# Redesigning a nanobody against a PRC-barrel protein

The surface this nanobody covers is made of helices and neighboring loops, with a small contribution from a strand, and it mixes charged side chains with aromatic ones. It belongs to a PRC-barrel domain-containing protein from Alphaproteobacteria, and the sequence shown may be just one domain.

Target sequence: MTDVMAKPHQLIASDRVEGTAVRRPNGDRIGHIERLMIDKVTGKVSYAILSFGGFLGMGTNLLPLPWARLTYNTRFEAYQLDIDDEELRHAPSFRADKDFDWGDRSQEAELHRYYGIPPYWGGF

Starting nanobody: QVQLQESGGGLVQAGGSLRLSCAASGSLSSFFNMDWDRQAPGKQRELVATIFYRGRTKYADSVKGRFTISRDNAKNTVYLQMNSLKPEDTAVYYCNALEKSFYGQGERYWGQGTQVTVSS

A model of the two together, with the target as the first chain:
Amino acid sequence: MTDVMAKPHQLIASDRVEGTAVRRPNGDRIGHIERLMIDKVTGKVSYAILSFGGFLGMGTNLLPLPWARLTYNTRFEAYQLDIDDEELRHAPSFRADKDFDWGDRSQEAELHRYYGIPPYWGGF
Amino acid sequence: QVQLQESGGGLVQAGGSLRLSCAASGSLSSFFNMDWDRQAPGKQRELVATIFYRGRTKYADSVKGRFTISRDNAKNTVYLQMNSLKPEDTAVYYCNALEKSFYGQGERYWGQGTQVTVSS
């Protein structure tokens, strides 16, 4: 067994982010990252789309999360989200068969109000 | 349907204080978060303060340390205490709140606004 490890780094391949678990600080699994919403001009990640719920393979909910709400936890090898059941239940979300309207800045603004994260475009 | 009604606006000298009230016609428990916004003439509306459902608060940088949002659930009222007022705080102040709903389908309700004018 080698005790030498490669130097740590802060990068993750975008295709490894998809499918990565999202867990509460206590380790309880909430769901996983379905995809990223990347600002096509700046290259910055604006949102992660969290997939959670579903019963008998039905009713999966997609939850847009401002990237700032997530931290990477190296011990869990997962993203950490401090969210309780009430905040999760009422979060702006959409069903898997219907997309969020990214062309409507007012819907994005509501998302940022909900999480208390300043909009990346400078609005409010 | 719940209605929000602001009061407590007025004319005040710079350095002074005002306390705005936002009375809800129903229980505050029907809302998830409650906000104060403001809009000065010719400017975009801006978020000033939020009280989250668990009581944590957040403020715009321009008002941190001077404004305090609070609520009284027994009176179904949200307050904005505004201290050390500046002419730049002159605006119409709007109470607003997101109605609770499963899967984020709730609507945001807005009051009609109350004018705050800070004289230099």

All structures and binding effects here are model predictions, and none is an experimental finding. Residues are numbered sequentially along each chain, with no antibody numbering scheme. Each round alters the binder and compares it with the baseline, the best design so far.

## Round 1: R54->S

Does R54->S leave binding unchanged?

Prediction: No, binding goes down sharply. Binder R54, in CDR2, lies against target D84 and forms a salt bridge with it. Serine is short and uncharged, and the variant yields no reliable pose. The starting design may depend on that charge pairing. The baseline stays.

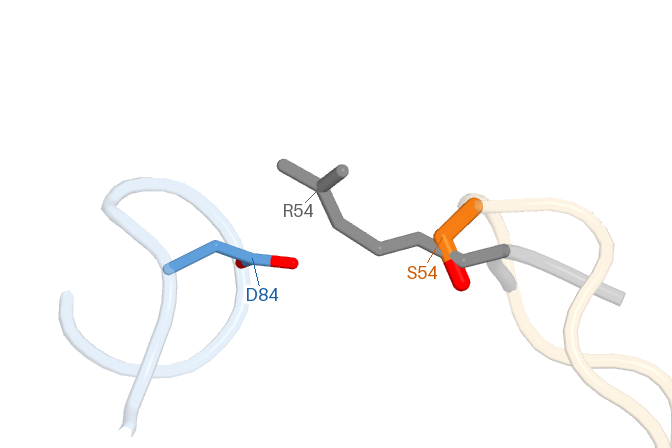
R54->S beside target D84, with the old side chain gray, the new one orange and target residues blue. Each close-up shows one of several predicted models, with close polar atoms joined by dashes; the text goes by what most predictions agree on, which may be fewer bonds.

## Round 2: S101->G

Would swapping the baseline for the S101->G variant improve our hit against the target?

Prediction: No, it's a lateral change. Serine at this CDR3 position only grazes target R89 and H90, and glycine grazes H90 alone. Binder G104 gains a backbone hydrogen bond with target H90, while binder N96 loses its bond to target R113. These shifts may offset each other, and serine is kept.

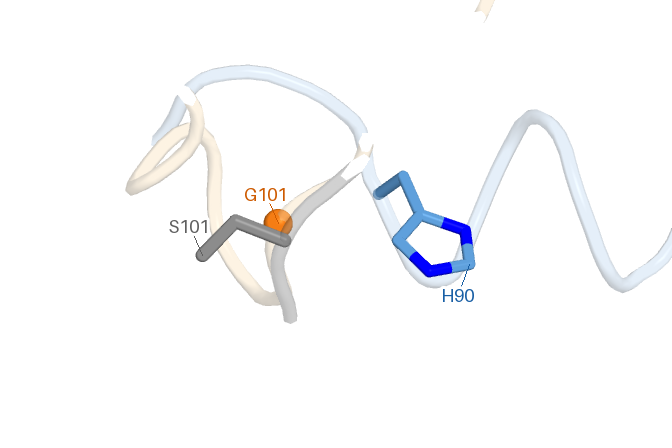
S101->G beside target H90.

## Round 3: D35->T + Y53->F + L98->I

Would D35->T + Y53->F + L98->I tighten or loosen the grip on the target?

Prediction: Loosen it, by a lot. In the baseline, D35 in CDR1 forms a salt bridge with target R113. Y53 in CDR2 hydrogen-bonds to target D84 and rests on E86 and E87, while L98 in CDR3 leans on target Y114.

The substitutions remove a charge, remove a hydroxyl and reshape a hydrophobic side chain. The variant cannot be placed with confidence, and this round cannot say which change is responsible. All three are dropped.

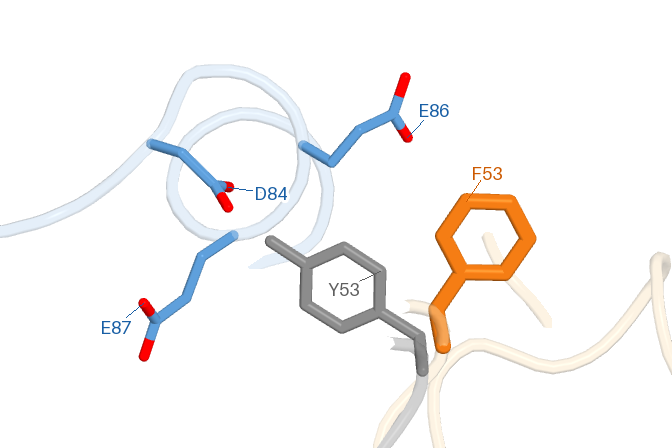
Y53->F with target D84, E86 and E87.

## Round 4: N33->I

Does N33->I improve binding to the target?

Prediction: No, it makes binding much worse. Binder N33, in CDR1, only brushes target R113 and Y114, yet isoleucine leaves no dependable pose. Such light contacts do not explain the loss. Isoleucine branches at the beta carbon, next to the backbone, and might crowd the loop. The baseline stands.

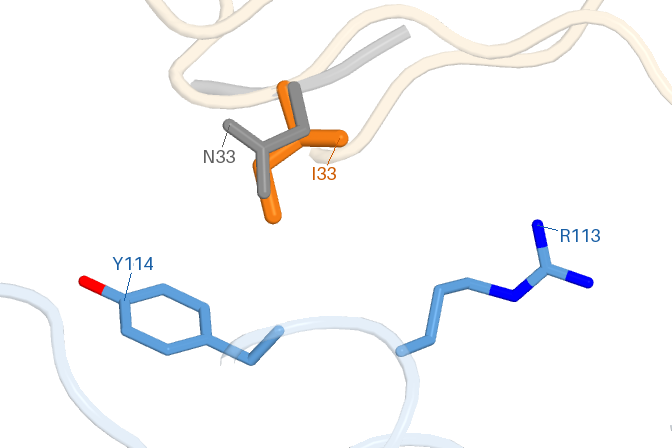
N33->I with target R113 and Y114.

## Round 5: N33->T

Does N33->T leave binding unchanged?

Prediction: No, binding drops steeply. Threonine is polar like the asparagine it replaces near target R113 and Y114, but no convincing pose emerges. It shares isoleucine's beta branch, which suggests that shape matters more than polarity here. Asparagine is retained.

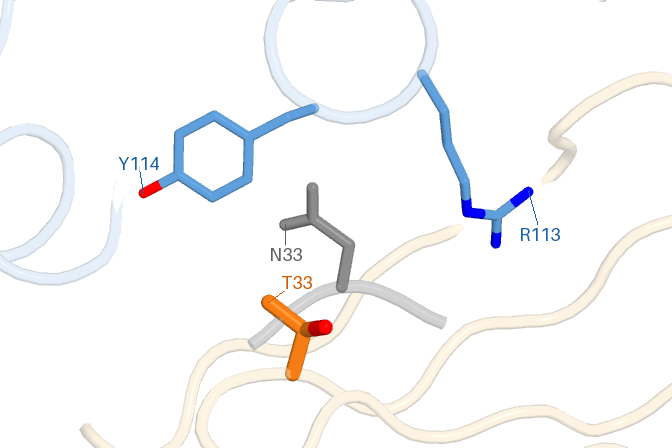
N33->T with target R113 and Y114.

## Round 6: F32->V + N33->M + K58->Y

Would swapping the baseline for the F32->V + N33->M + K58->Y variant improve our hit against the target?

Prediction: Yes, an improvement. In CDR1, F32 spreads across target E86, E87, H90 and Y114, whereas the smaller valine keeps only H90 and Y114. Methionine at 33, flexible and unbranched, turns a glancing touch into packing against target Y114.

In CDR2, K58 lies against target G116 and hydrogen-bonds to its backbone. Tyrosine instead bonds to target R69 and lays its ring against Y115 and G116.

The neighbors shift too. Binder F52 leaves target G116 for E87 and Y114, and binder Y53 comes off target E86. Binder R54 picks up E86 but loses its salt bridge to target D84, so that bridge is evidently not needed in every design. No single substitution can be credited from this round, and all three enter the baseline.

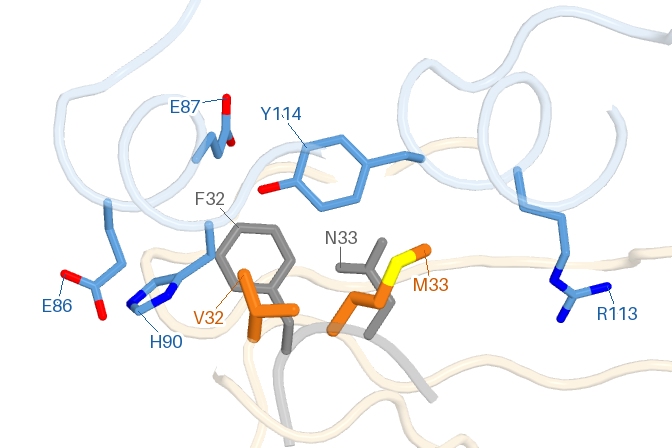
F32->V + N33->M with target E86, E87, H90, R113 and Y114.

## Round 7: Y103->G

Would Y103->G tighten or loosen the grip on the target?

Prediction: Tighten it. In the baseline, this CDR3 tyrosine rests on target N61. Glycine gives that up and forms backbone-to-backbone hydrogen bonds with target R89 and S93, while binder G104 bonds likewise with target H90 and A91. Removing the ring probably lets the loop settle along the target's main chain.

Around target R113, binder M33 gains packing, while binder N96 loses a hydrogen bond and binder R108 loses packing. Glycine is carried forward.

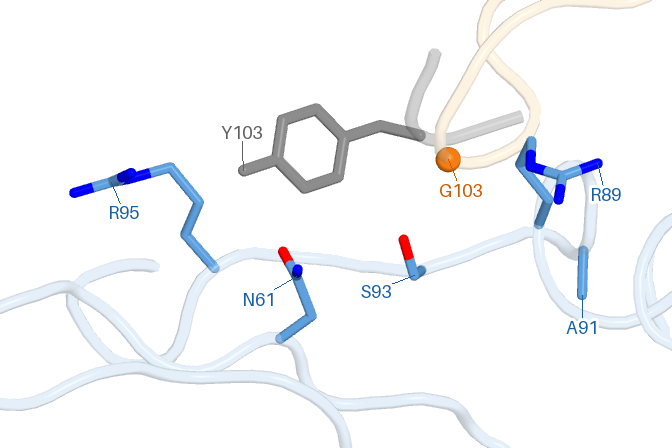
Y103->G with target N61, R89, A91, S93 and R95.

## Round 8: Y53->N

Does Y53->N improve binding to the target?

Prediction: Yes. By now, Y53 in CDR2 has no persistent target contact. Asparagine sits against target E86 and hydrogen-bonds to it, plausibly because a short amide is better placed to meet that carboxylate. Binder K100 also comes to rest on E86, while binder R54 loses its packing on target D84. N53 joins the baseline.

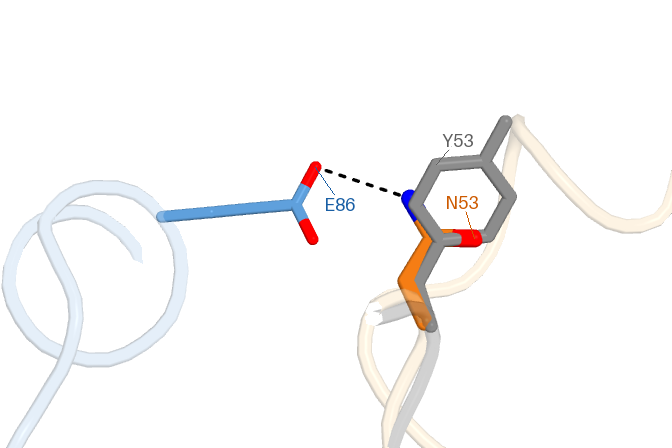
Y53->N beside target E86.

## Round 9: L98->I

Does L98->I leave binding unchanged?

Prediction: No, binding falls a long way. Leucine at this CDR3 position presses on target Y114, whereas isoleucine makes no lasting contact. Binder M33 also loses its packing on target R113, and binder G104 its backbone bond to target A91, although binder N96 regains its bond to R113.

The two side chains are equally large and similarly hydrophobic, so the position of the branch seems decisive. This substitution may also have contributed to the result in round 3. Leucine stays.

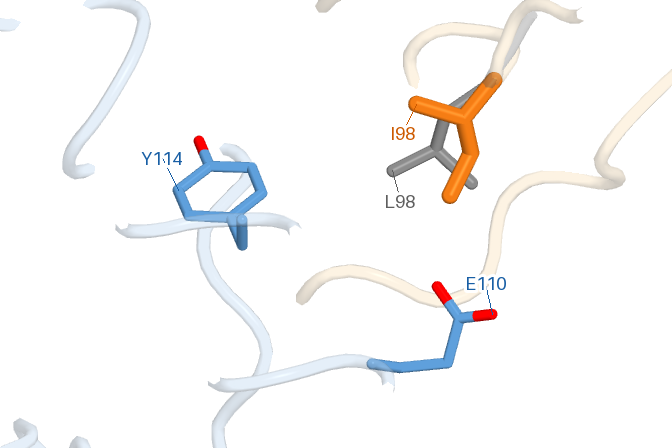
L98->I with target E110 and Y114.

## Round 10: V32->Y + F52->H + R108->A

Would swapping the baseline for the V32->Y + F52->H + R108->A variant improve our hit against the target?

Prediction: No, a major setback. In the baseline, V32 in CDR1 contacts target H90 and Y114, F52 in CDR2 contacts target E87 and Y114, and R108 in CDR3 pairs with target E110.

The variant adds bulk at 32, makes the ring at 52 more polar and removes the charge at 108. It gives no trustworthy pose, and the effects cannot be separated. None of these substitutions is adopted.

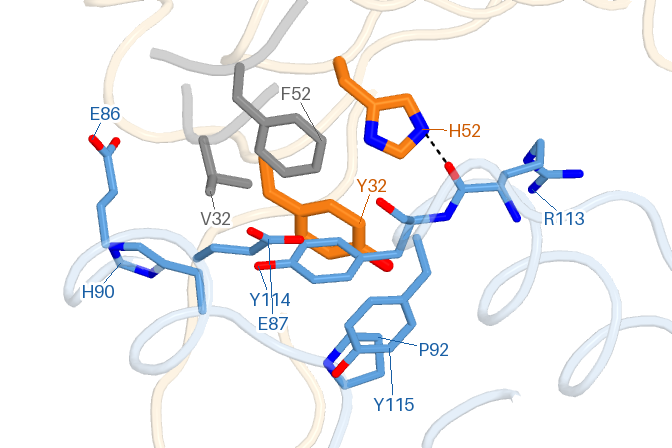
V32->Y + F52->H with target E86, E87, H90, P92, R113, Y114 and Y115.

## Round 11: L28->I

Would L28->I tighten or loosen the grip on the target?

Prediction: Neither, likely. At this CDR1 position, neither side chain stays in contact with the target. That probably explains why the exchange matters so much less than it does at 98. The baseline is unchanged.

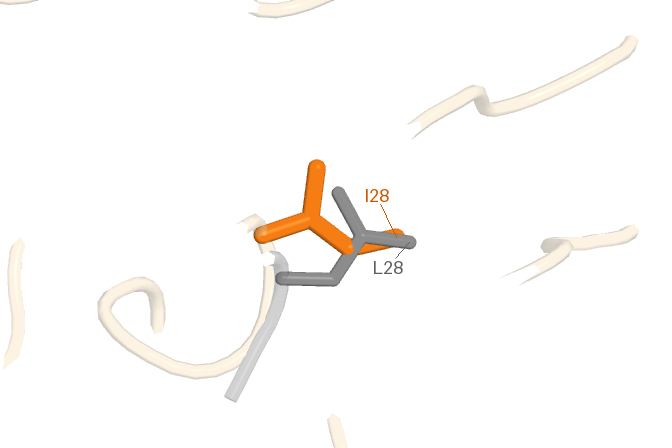
L28->I, with no target residue close enough to draw.

## Round 12: F102->A

Does F102->A improve binding to the target?

Prediction: No, it's roughly neutral. The CDR3 phenylalanine lies against target N61 and R89, while alanine merely skims target R89 and H90. The ring's packing apparently adds little, perhaps because nearby backbone bonds hold the loop. F102 remains.

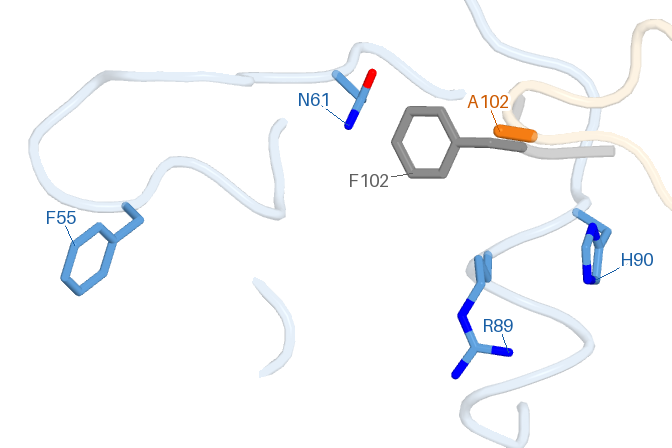
F102->A with target F55, N61, R89 and H90.

## Round 13: E107->Q

Does E107->Q leave binding unchanged?

Prediction: Yes, essentially unchanged. Neither glutamate nor glutamine at this CDR3 position engages the target consistently, so removing the charge breaks no pairing across the interface. The baseline keeps E107.

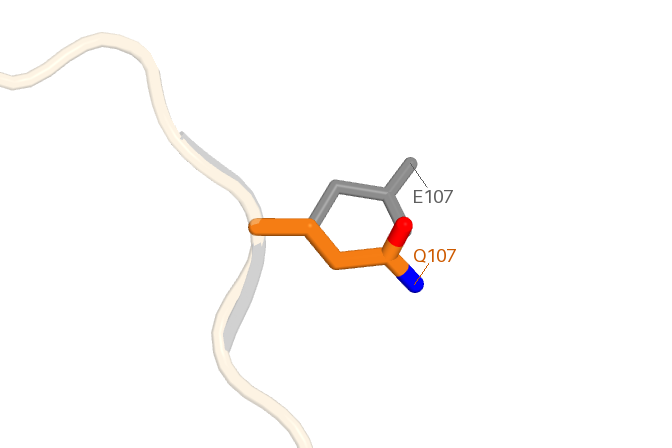
E107->Q, with no target residue near enough to show.

## Round 14: R108->W

Would swapping the baseline for the R108->W variant improve our hit against the target?

Prediction: No, a large setback. Binder R108, in CDR3, forms a salt bridge with target E110 while sitting near the like charge of target R113. Tryptophan removes both attraction and repulsion, adds a rigid ring and leaves no credible pose.

The salt bridge may outweigh the repulsion, which also fits round 10, although the ring's bulk could be to blame as well. Arginine is kept.

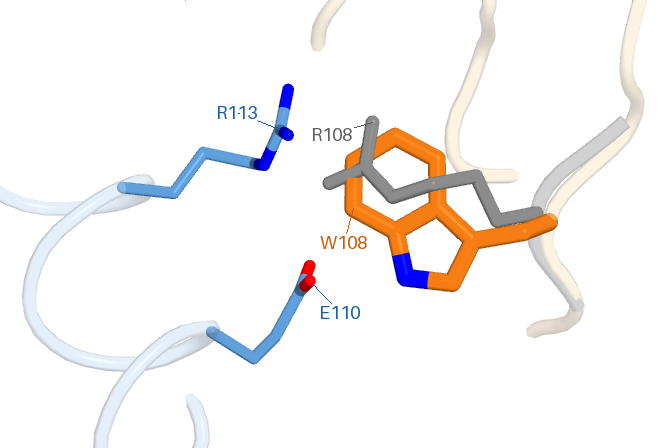
R108->W laid onto the earlier design's pose, with target E110 and R113.

## Round 15: V32->F

Would V32->F tighten or loosen the grip on the target?

Prediction: Loosen it considerably. Restoring the original CDR1 phenylalanine adds contacts with target E86 and E87 to those valine makes with H90 and Y114. However, binder F52 loses target E87 and Y114, and binder M33 loses target R113.

The large ring seems to displace its neighbors, which could also apply to tyrosine in round 10. This reversal isolates valine's predicted benefit in the current baseline, and V32 stays.

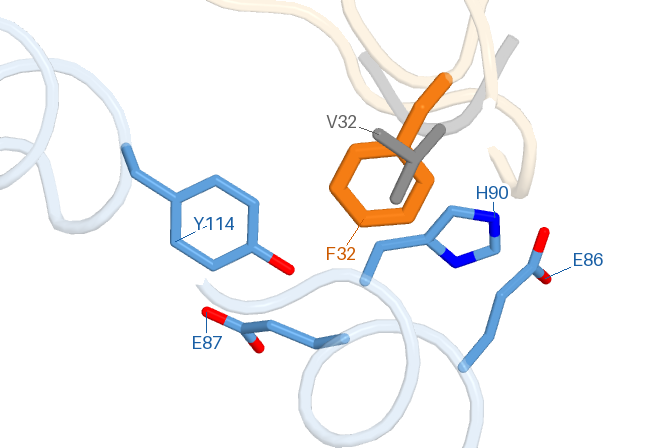
V32->F with target E86, E87, H90 and Y114.

## Round 16: R56->N + Y58->F + F102->W

Does R56->N + Y58->F + F102->W improve binding to the target?

Prediction: No, it makes binding far worse. Despite the nearby positive charge of target R69, R56 in CDR2 forms salt bridges with target D82 and E87 and bonds to the D82 backbone. Asparagine keeps none of this. Phenylalanine at 58 loses the hydrogen bond to target R69 and the packing on Y115, retaining only G116. In CDR3, tryptophan at 102 keeps target R89 and trades N61 for the target's M58.

Binder R54 takes over the salt bridges to D82 and E87, but binder N53 loses target E86 and binder F52 loses target E87. The disrupted CDR2 network is a plausible cause, though no substitution is isolated. The baseline holds.

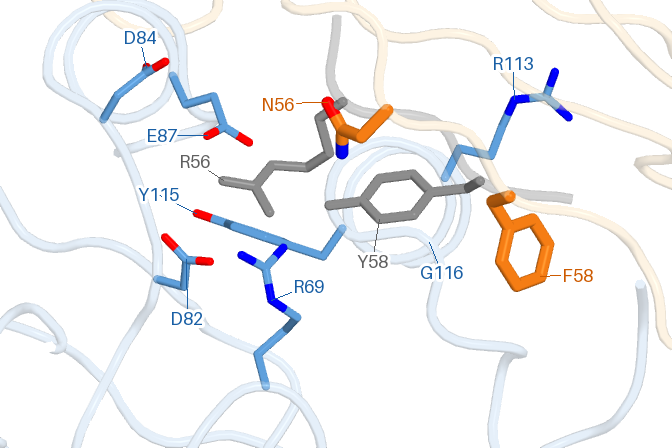
Y58->F + R56->N with target R69, D82, D84, E87, R113, Y115 and G116.

## The overall best design

The best design comes from round 8 and carries F32->V + N33->M + Y53->N + K58->Y + Y103->G. It is predicted to bind far better than the starting nanobody, with moderate confidence in the modelled interface.

Final nanobody: QVQLQESGGGLVQAGGSLRLSCAASGSLSSFVMMDWDRQAPGKQRELVATIFNRGRTYYADSVKGRFTISRDNAKNTVYLQMNSLKPEDTAVYYCNALEKSFGGQGERYWGQGTQVTVSS

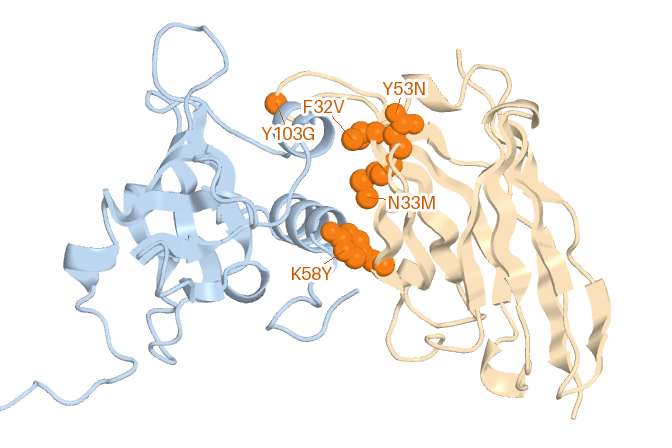
The final complex, with the target pale blue, the binder pale orange and side chains that differ from the start as orange spheres.

## What this target wants from a binder

The predictions favor a well-fitted hydrophobic cluster around target Y114: small valine at binder position 32, unbranched methionine at 33, phenylalanine at 52 and leucine at 98. They also favor glycine at 103, where the binder's backbone and that of G104 pair with the target's main chain between R89 and S93.

Around these, the favored design matches charges and hydrogen bonds. Binder D35 and framework D37 meet target R113, binder R108 meets target E110, and binder R56 meets target D82 and E87. Binder N53 and K100 engage target E86, and binder Y58 reaches target R69. Of these, only positions 53 and 108 are tested alone.

The predictions argue against aromatic bulk at 32, beta branching at 33 or 98, tryptophan at 108 and, at least in the starting design, serine at 54. Positions 28, 101, 102 and 107 tolerate the single substitutions tried, with no predicted gain.